# Tuning a nanobody against an ApaG domain

The target, an ApaG domain-containing protein from an Alphaproteobacteria bacterium, offers a site where acidic side chains alternate with phenylalanines and leucines along β-strands and loops. A binder must cover the oily patches while finding partners for the polar groups it takes out of water. All structures and binding effects described here are computed, and none has been measured.

Target sequence: MFEPEFVTLDTDNIVISACQALLEDSSDLCGYYMRIENNSNDKIQVLGKNLNLTDDRGNSYLQSENGFKGEILELNPGEYFEFEDLMPVHSSSAVLYGTCRIVKEKLNQVKDIKIPALELFSNKSIPVVLN

Starting nanobody: QVQLVETGGGLVQPGGSLRLSCTASGFISDLFTMTWYRQAPGKQRELVAVIAGASGSTNYTDSVRGRFTISRDNTKNMVYLQMNSLKPEDTAVYYCNVLSGNSWGQGTQVTVSS

Predicted structure:
Amino acid sequence: MFEPEFVTLDTDNIVISACQALLEDSSDLCGYYMRIENNSNDKIQVLGKNLNLTDDRGNSYLQSENGFKGEILELNPGEYFEFEDLMPVHSSSAVLYGTCRIVKEKLNQVKDIKIPALELFSNKSIPVVLN
Amino acid sequence: QVQLVETGGGLVQPGGSLRLSCTASGFISDLFTMTWYRQAPGKQRELVAVIAGASGSTNYTDSVRGRFTISRDNTKNMVYLQMNSLKPEDTAVYYCNVLSGNSWGQGTQVTVSS
Repeated sequence: MFEPEFVTLDTDNIVISACQALLEDSSDLCGYYMRIENNSNDKIQVLGKNLNLTDDRGNSYLQSENGFKGEILELNPGEYFEFEDLMPVHSSSAVLYGTCRIVKEKLNQVKDIKIPALELFSNKSIPVVLN
Repeated sequence: QVQLVETGGGLVQPGGSLRLSCTASGFISDLFTMTWYRQAPGKQRELVAVIAGASGSTNYTDSVRGRFTISRDNTKNMVYLQMNSLKPEDTAVYYCNVLSGNSWGQGTQVTVSS
């Protein structure tokens, strides 16, 4: 597993971290990695995500899924899960943002938790570090 | 630390088919994105196919679209590449990997003889 520097948000002890996952030899797709950790005292269910990618030309792409591969994921206190996905990026850069929908089981309470805004860079725009 | 092993390569005539398999030594969640790359002699490694983790969406390089299919079997922790209508230009060593992975296996040789 690759774990570069992450952008992170903590909302009521639900910690969401994300980073770009580079897809070698692709100019039209960017990958991202995300981790959702339940640091609360309540068991939660993660119902899905509603993510938007807006590129530097103002184009937007939506990724809205109920469940993860059709499954609702349950996290006890202290548990986490990780996932990766792909987004089309047709320009030099884009910003990924949006929400994950959760239910706090003790309260039967539905909440939309923001993900941290994540910059994604196309392979064409990634700086080459020369020695 | 997860190791990936590619199998299923071989010698095949143009127009033939092969199915490649990617087996992981440890647990890899089906929420992780898996890739197939290939490298022909003297060329750089190129992307062939990808299957996204969370969405399950697939994508292919243009030269194989319609001929190759990437899939996974969650129950066996396996990823496949079905290759149909093979052409001599598909000759290469094929590698699988996790999108975020930093290490490569030995790959599996596919040779399409004209």

Numbering runs sequentially along each chain, without an antibody numbering scheme. Each design is made from, and compared with, the best so far, called the parent sequence. Mutated residues always belong to the binder, and the residues they contact belong to the target.

## 1. A54S

In CDR2, Ala54 rests against the target's Phe83 and Asp85 and forms a backbone-to-backbone hydrogen bond with Glu84. A54S is likely a setback for binding.

Serine hydrogen-bonds to Glu65 and Asp85 but loses the Phe83 and Glu84 contacts, while the binder's Tyr37 lets go of the target's Glu24. The new bonds may not repay the cost of pulling a hydroxyl out of water.

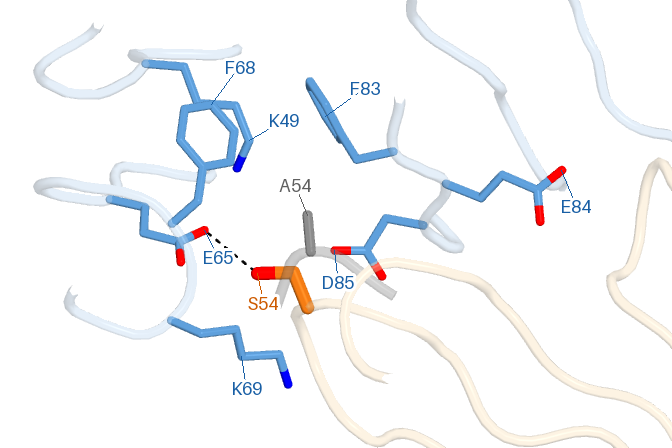
A54S near target Glu65, Phe83, Glu84 and Asp85, with the old side chain gray, the new one orange and target residues blue. Dashes in these pictures mark polar contacts in a single prediction; some don't hold up in repeat predictions, and the text doesn't count them.

## 2. G53A

Gly53, also in CDR2, uses its backbone to hydrogen-bond with the target's Lys69 and Glu84. G53A presumably makes the binder far inferior to the parent sequence.

No reliable binding pose emerges. Glycine fits tight spaces and adopts backbone angles that other residues resist, so even a methyl group may disrupt this loop.

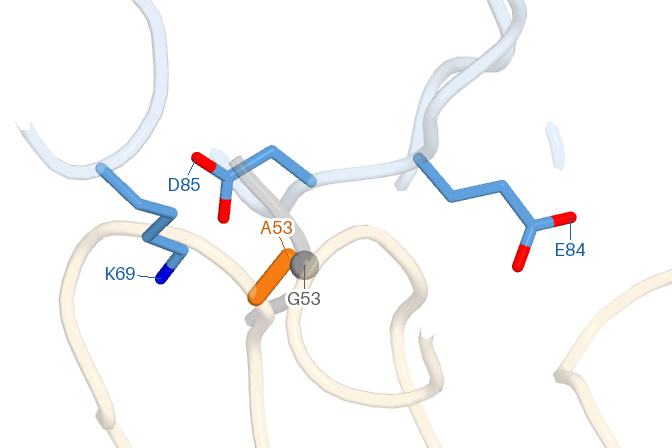
G53A beside target Lys69, Glu84 and Asp85.

## 3. L31F/A54S/L99F

Leu31 in CDR1 lies against the target's Phe68, Phe81 and Phe83, Ala54 against Phe83 and Asp85, and Leu99 in CDR3 against Ala21, Leu23 and Glu84. With L31F/A54S/L99F, the binder's predicted grip loosens.

Phe31 adds contact with Lys69, Phe99 adds Leu22, and Ser54 bonds to Lys49 and Glu65. The binder's Asp30 also gains a salt bridge to the target's Lys69. These gains do not explain the decline, though A54S is a suspect because it is unfavorable alone.

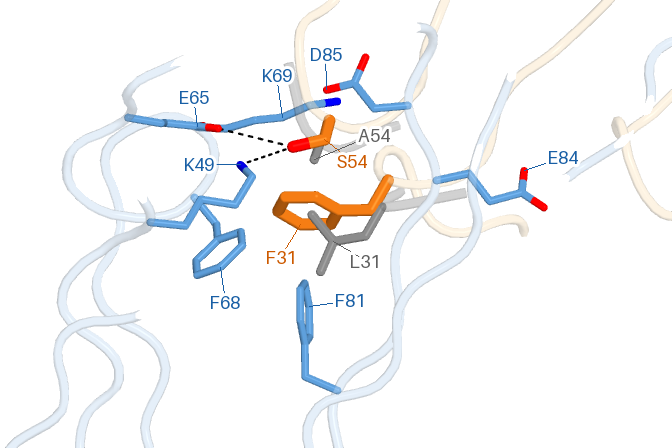
L31F and A54S among target Lys49, Glu65, Phe68, Lys69 and Phe81.

## 4. A54S/N59P/L99F

Here the Ala54 and Leu99 mutations are joined by one at Asn59, a CDR2 residue touching the target's Leu29. Following A54S/N59P/L99F, predicted binding is reduced.

Pro59 adds Leu86, Phe99 adds Gly31 and Leu86, and Ser54 again bonds to Lys49 and Glu65 but leaves Phe83. Every design carrying Ser54 has fallen behind, so it may be masking the effects of its companions.

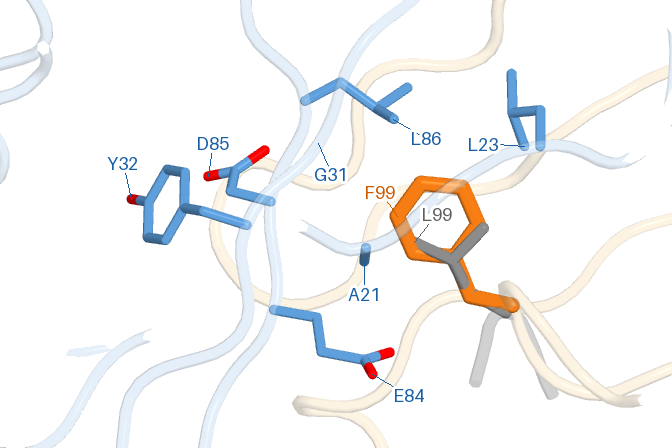
L99F near target Ala21, Leu23, Gly31, Glu84 and Leu86.

## 5. T33Q/S55Y/S100V

Thr33 in CDR1 touches the target's Glu84 and Leu86, Ser55 in CDR2 hydrogen-bonds to Asp85, and Ser100 in CDR3 hydrogen-bonds to Glu84. T33Q/S55Y/S100V is likely a major setback.

The complex cannot be modelled with confidence. Three small hydroxyl-bearing residues beside the acidic strand change at once, and blame cannot be divided among them.

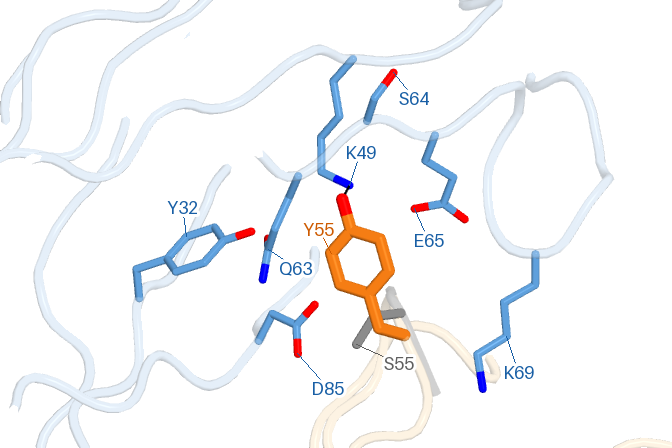
S55Y near target Gln63, Ser64, Glu65 and Asp85.

## 6. D30Y/A52G/L99Y

Asp30 in CDR1 leans on the target's Lys69, Ala52 in CDR2 on Leu86, and Leu99 on Ala21, Leu23 and Glu84. D30Y/A52G/L99Y presumably leaves the binder much weaker than the parent sequence.

Its placement on the target is uncertain. Losing a negative charge near lysine, removing a packing methyl and adding a hydroxyl to an oily patch could each contribute.

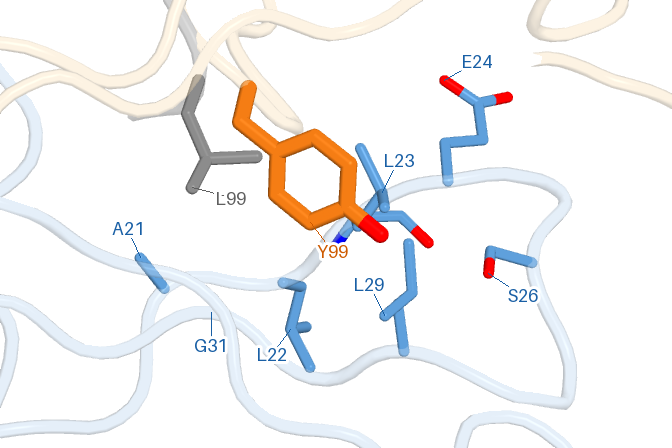
L99Y laid onto the parent's pose, near target Ala21, Leu22 and Leu23.

## 7. S55Y

Ser55 holds the target's Asp85 through both its backbone and its hydroxyl. When S55Y is made alone, the predicted grip loosens sharply.

No dependable pose is found, so this mutation could by itself account for the outcome of design 5. Tyrosine keeps a hydroxyl, but probably holds it too far out to replace serine's.

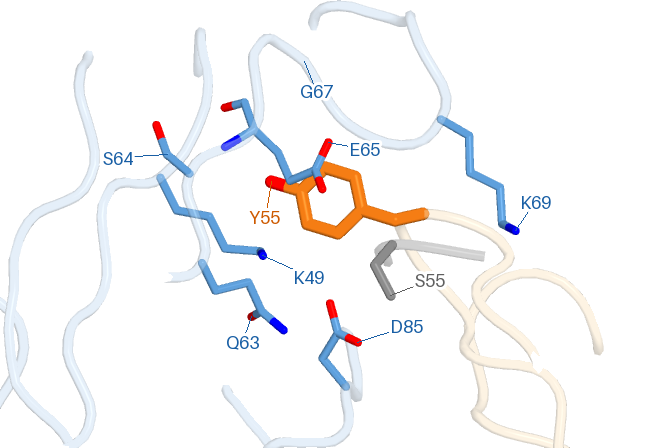
S55Y laid onto the parent's pose, near target Gln63, Glu65 and Asp85.

## 8. A52S/G56Y/S100R

Ala52 touches the target's Leu86, Gly56 in CDR2 only grazes Lys69, and Ser100 bonds to Glu84. Following A52S/G56Y/S100R, computed binding is greatly reduced.

Ser52 gains a hydrogen bond to Asp85 and Tyr56 one to Lys69. Arg100 lies against Ala21, Tyr33 and Glu84 without forming a salt bridge. The lost hydrogen bond at position 100 may matter, as may the binder's Gly53 releasing Lys69, but no single cause is isolated.

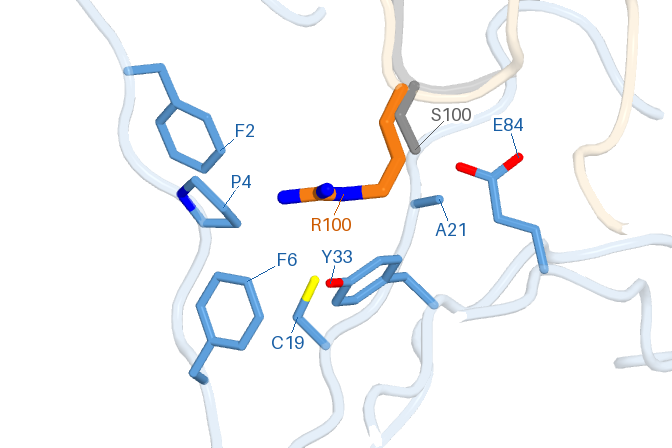
S100R among target Phe2, Ala21, Tyr33 and Glu84.

## 9. L31K/S55Q/S100K

Leu31 sits among three target phenylalanines, while Ser55 and Ser100 bond to Asp85 and Glu84, respectively. L31K/S55Q/S100K is likely a severe setback.

The prediction yields no trustworthy complex. Lysines might seem suited to an acidic target, but one would land in an aromatic patch, and both serines' short-range bonds are put at risk.

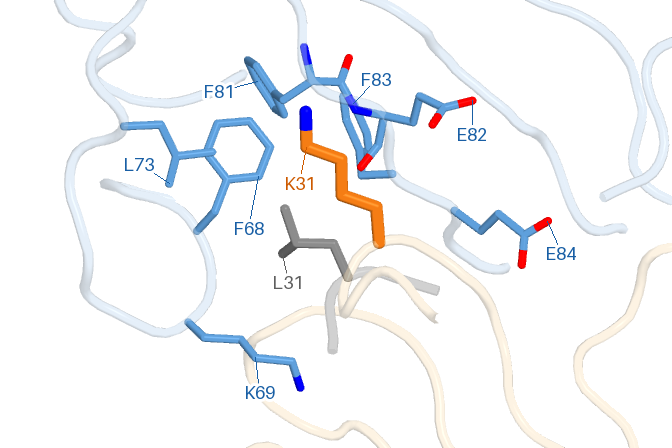
L31K laid onto the parent's pose, near target Phe68, Phe81 and Phe83.

## 10. L31F/M34V/G101L

Leu31 contacts the target's Phe68, Phe81 and Phe83, whereas Met34 in CDR1 and Gly101 in CDR3 have no lasting contact. L31F/M34V/G101L presumably makes the binder superior to the parent sequence, and all three mutations are carried forward.

Phe31 keeps the aromatic partners and adds Lys69, which now forms a salt bridge with the binder's Asp30, although Gly53 loses its bond to the target's Glu84. A ring plausibly fills this patch better. Val34 and Leu101 stay off the target but could shape the loops, so the credit belongs to the set.

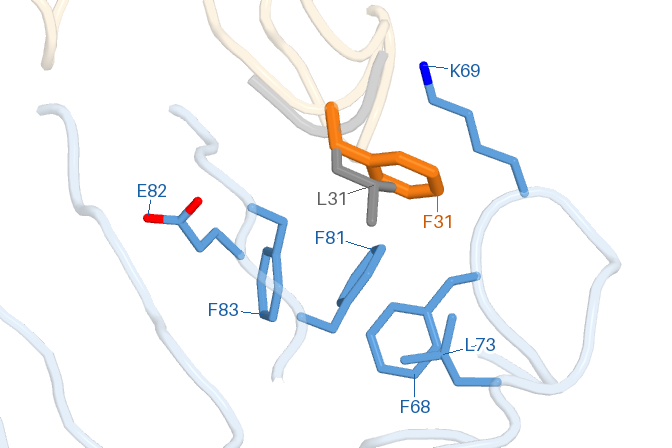
L31F among target Phe68, Lys69, Phe81 and Phe83.

## 11. S55F

In the new parent sequence, Ser55 still bonds to the target's Asp85 through backbone and side chain. S55F alters the binder, and its grip is expected to loosen greatly.

Phenylalanine keeps the backbone bond and spreads over Gln63, Ser64 and Glu65, but its ring cannot replace the hydroxyl's bond. Covering polar groups without satisfying them is probably costly.

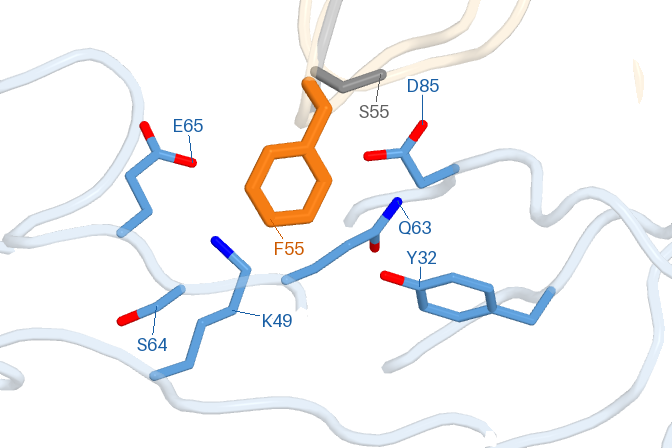
S55F near target Gln63, Ser64, Glu65 and Asp85.

## 12. D30N/F31L/A54G

Asp30 pairs with the target's Lys69, Phe31 occupies the aromatic patch, and Ala54 rests on Phe83 and Asp85. Following D30N/F31L/A54G, predicted binding drops steeply.

Neutral Asn30 hardly reaches Lys69, Leu31 loses Phe68 and Lys69, and Gly54 makes only backbone bonds. Giving up charge pairing and packing together likely explains the fall.

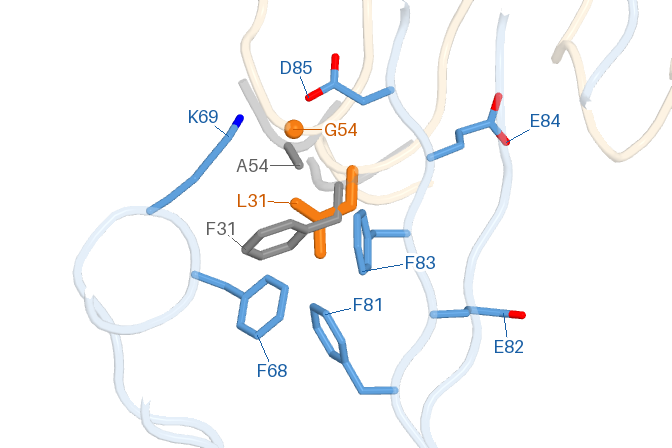
F31L and A54G near target Phe68, Lys69, Phe81, Phe83 and Asp85.

## 13. L99F

Leu99 now touches only the target's Ala21 and Leu23. L99F is likely an improvement, and this design becomes the parent sequence.

The ring leaves Leu23 and settles against Phe2, Cys19, Ala21, Tyr33 and Glu84, while the binder's Gly53 regains its backbone bond to Glu84. The larger side chain seems to fill a mostly nonpolar surface. Designs 3 and 4 also contain L99F, but with different companions and ring contacts, which shows why a mutation deserves testing alone.

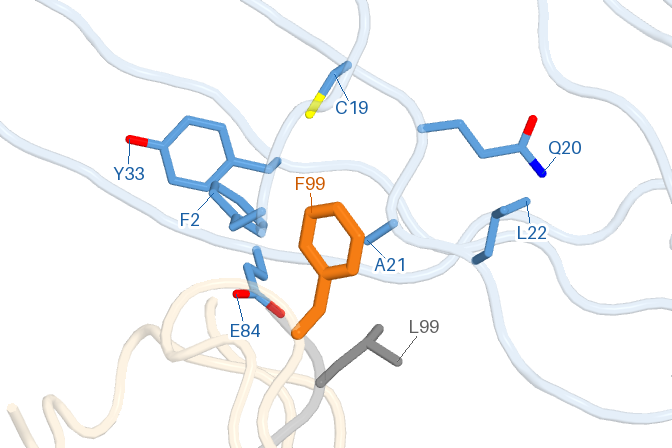
L99F among target Phe2, Cys19, Ala21, Tyr33 and Glu84.

## 14. G53T/A54V/S55L

Gly53, Ala54 and Ser55 fit closely against the target's Lys69 and its strand from Phe83 to Asp85. G53T/A54V/S55L presumably leaves binding far below that of the parent sequence.

No convincing pose results. Three branched side chains probably crowd this loop, consistent with the earlier single mutations at these positions.

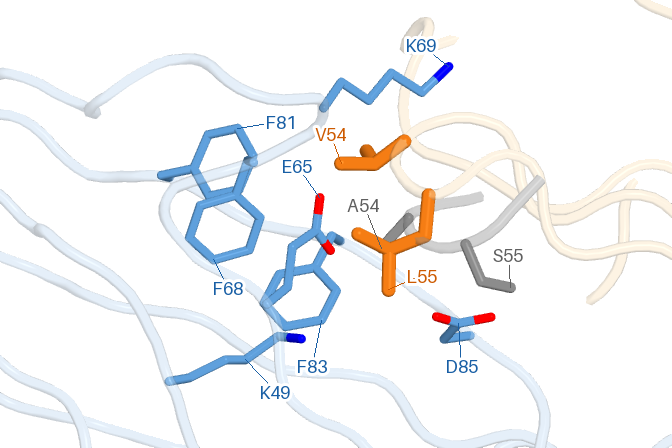
A54V and S55L near target Glu65, Phe83 and Asp85.

## 15. F31Y

Phe31 contacts the target's Phe68, Lys69, Phe81 and Phe83. With F31Y, the predicted grip stays about as it was, and the parent sequence is retained.

Tyrosine preserves the packing and adds a hydrogen bond to the Phe68 backbone, but the binder's Asp30 loses its salt bridge. The gain and loss may cancel.

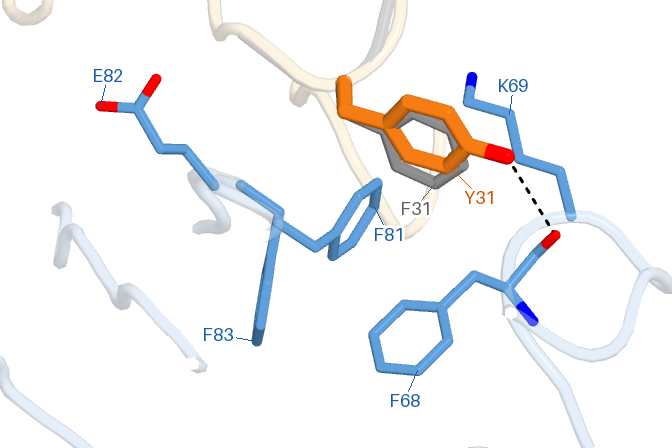
F31Y beside target Phe68, Lys69, Phe81 and Phe83.

## 16. T33M

The binder's Thr33 lies against the target's Glu84 and bonds to it through the backbone. Following T33M, modelled binding is reduced.

Methionine keeps both interactions and adds Leu23 and Leu86, so the contacts do not explain the result. One possibility is that compact, β-branched threonine holds the local backbone better.

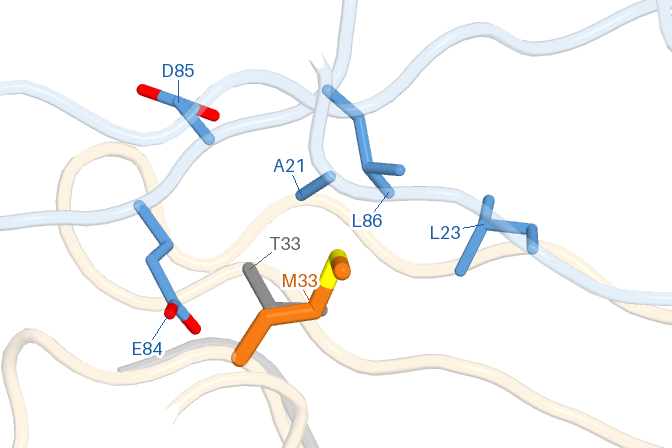
T33M near target Leu23, Glu84 and Leu86.

## 17. S55H

Ser55 makes its backbone and hydroxyl bonds to the target's Asp85. S55H is likely a setback.

Histidine bonds to both Asp85 and Gln63, but the binder's Thr33 and Phe99 stop packing against Glu84. Keeping a side-chain bond may explain why the penalty is milder than with phenylalanine or tyrosine, while the ring's bulk may still shift the fit.

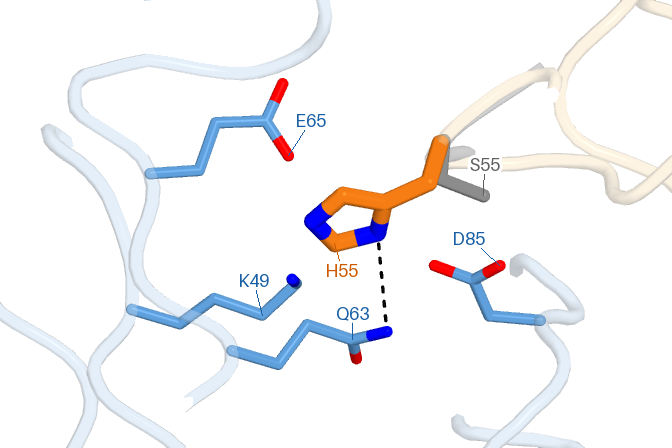
S55H near target Gln63, Glu65 and Asp85.

## What this target wants from a binder

The best sequence is design 13, which carries L31F/M34V/L99F/G101L and is predicted to bind far better than the starting nanobody.

Final sequence: QVQLVETGGGLVQPGGSLRLSCTASGFISDFFTVTWYRQAPGKQRELVAVIAGASGSTNYTDSVRGRFTISRDNTKNMVYLQMNSLKPEDTAVYYCNVFSLNSWGQGTQVTVSS

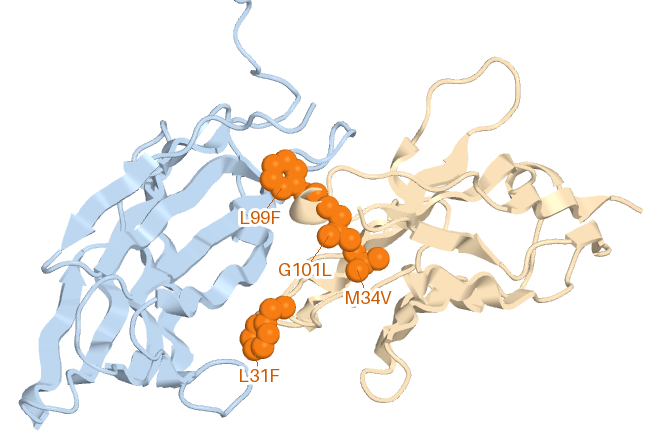
The final complex, with the target pale blue, the binder pale orange and side chains that differ from the start as orange spheres.

The predictions favor two aromatic anchors on the binder. Phe99 covers the surface around the target's Phe2, Ala21 and Tyr33, and is the only mutation to help when tested alone. Phenylalanine or tyrosine at position 31 suits the target's Phe68, Phe81 and Phe83, with the binder's Asp30 placed beside Lys69.

Along the target's Glu84 and Asp85, the predictions favor small residues and close hydrogen bonds: the binder's Thr33, Gly53, Ala54 and Ser55, and, on the weaker evidence of combined mutations, Ser100. They argue against enlarging positions 53 to 55, lengthening position 33, or adding positive charge merely because the target is acidic. Extra contacts often accompany weaker predicted binding here, so each side chain should match the space and polarity of its own spot.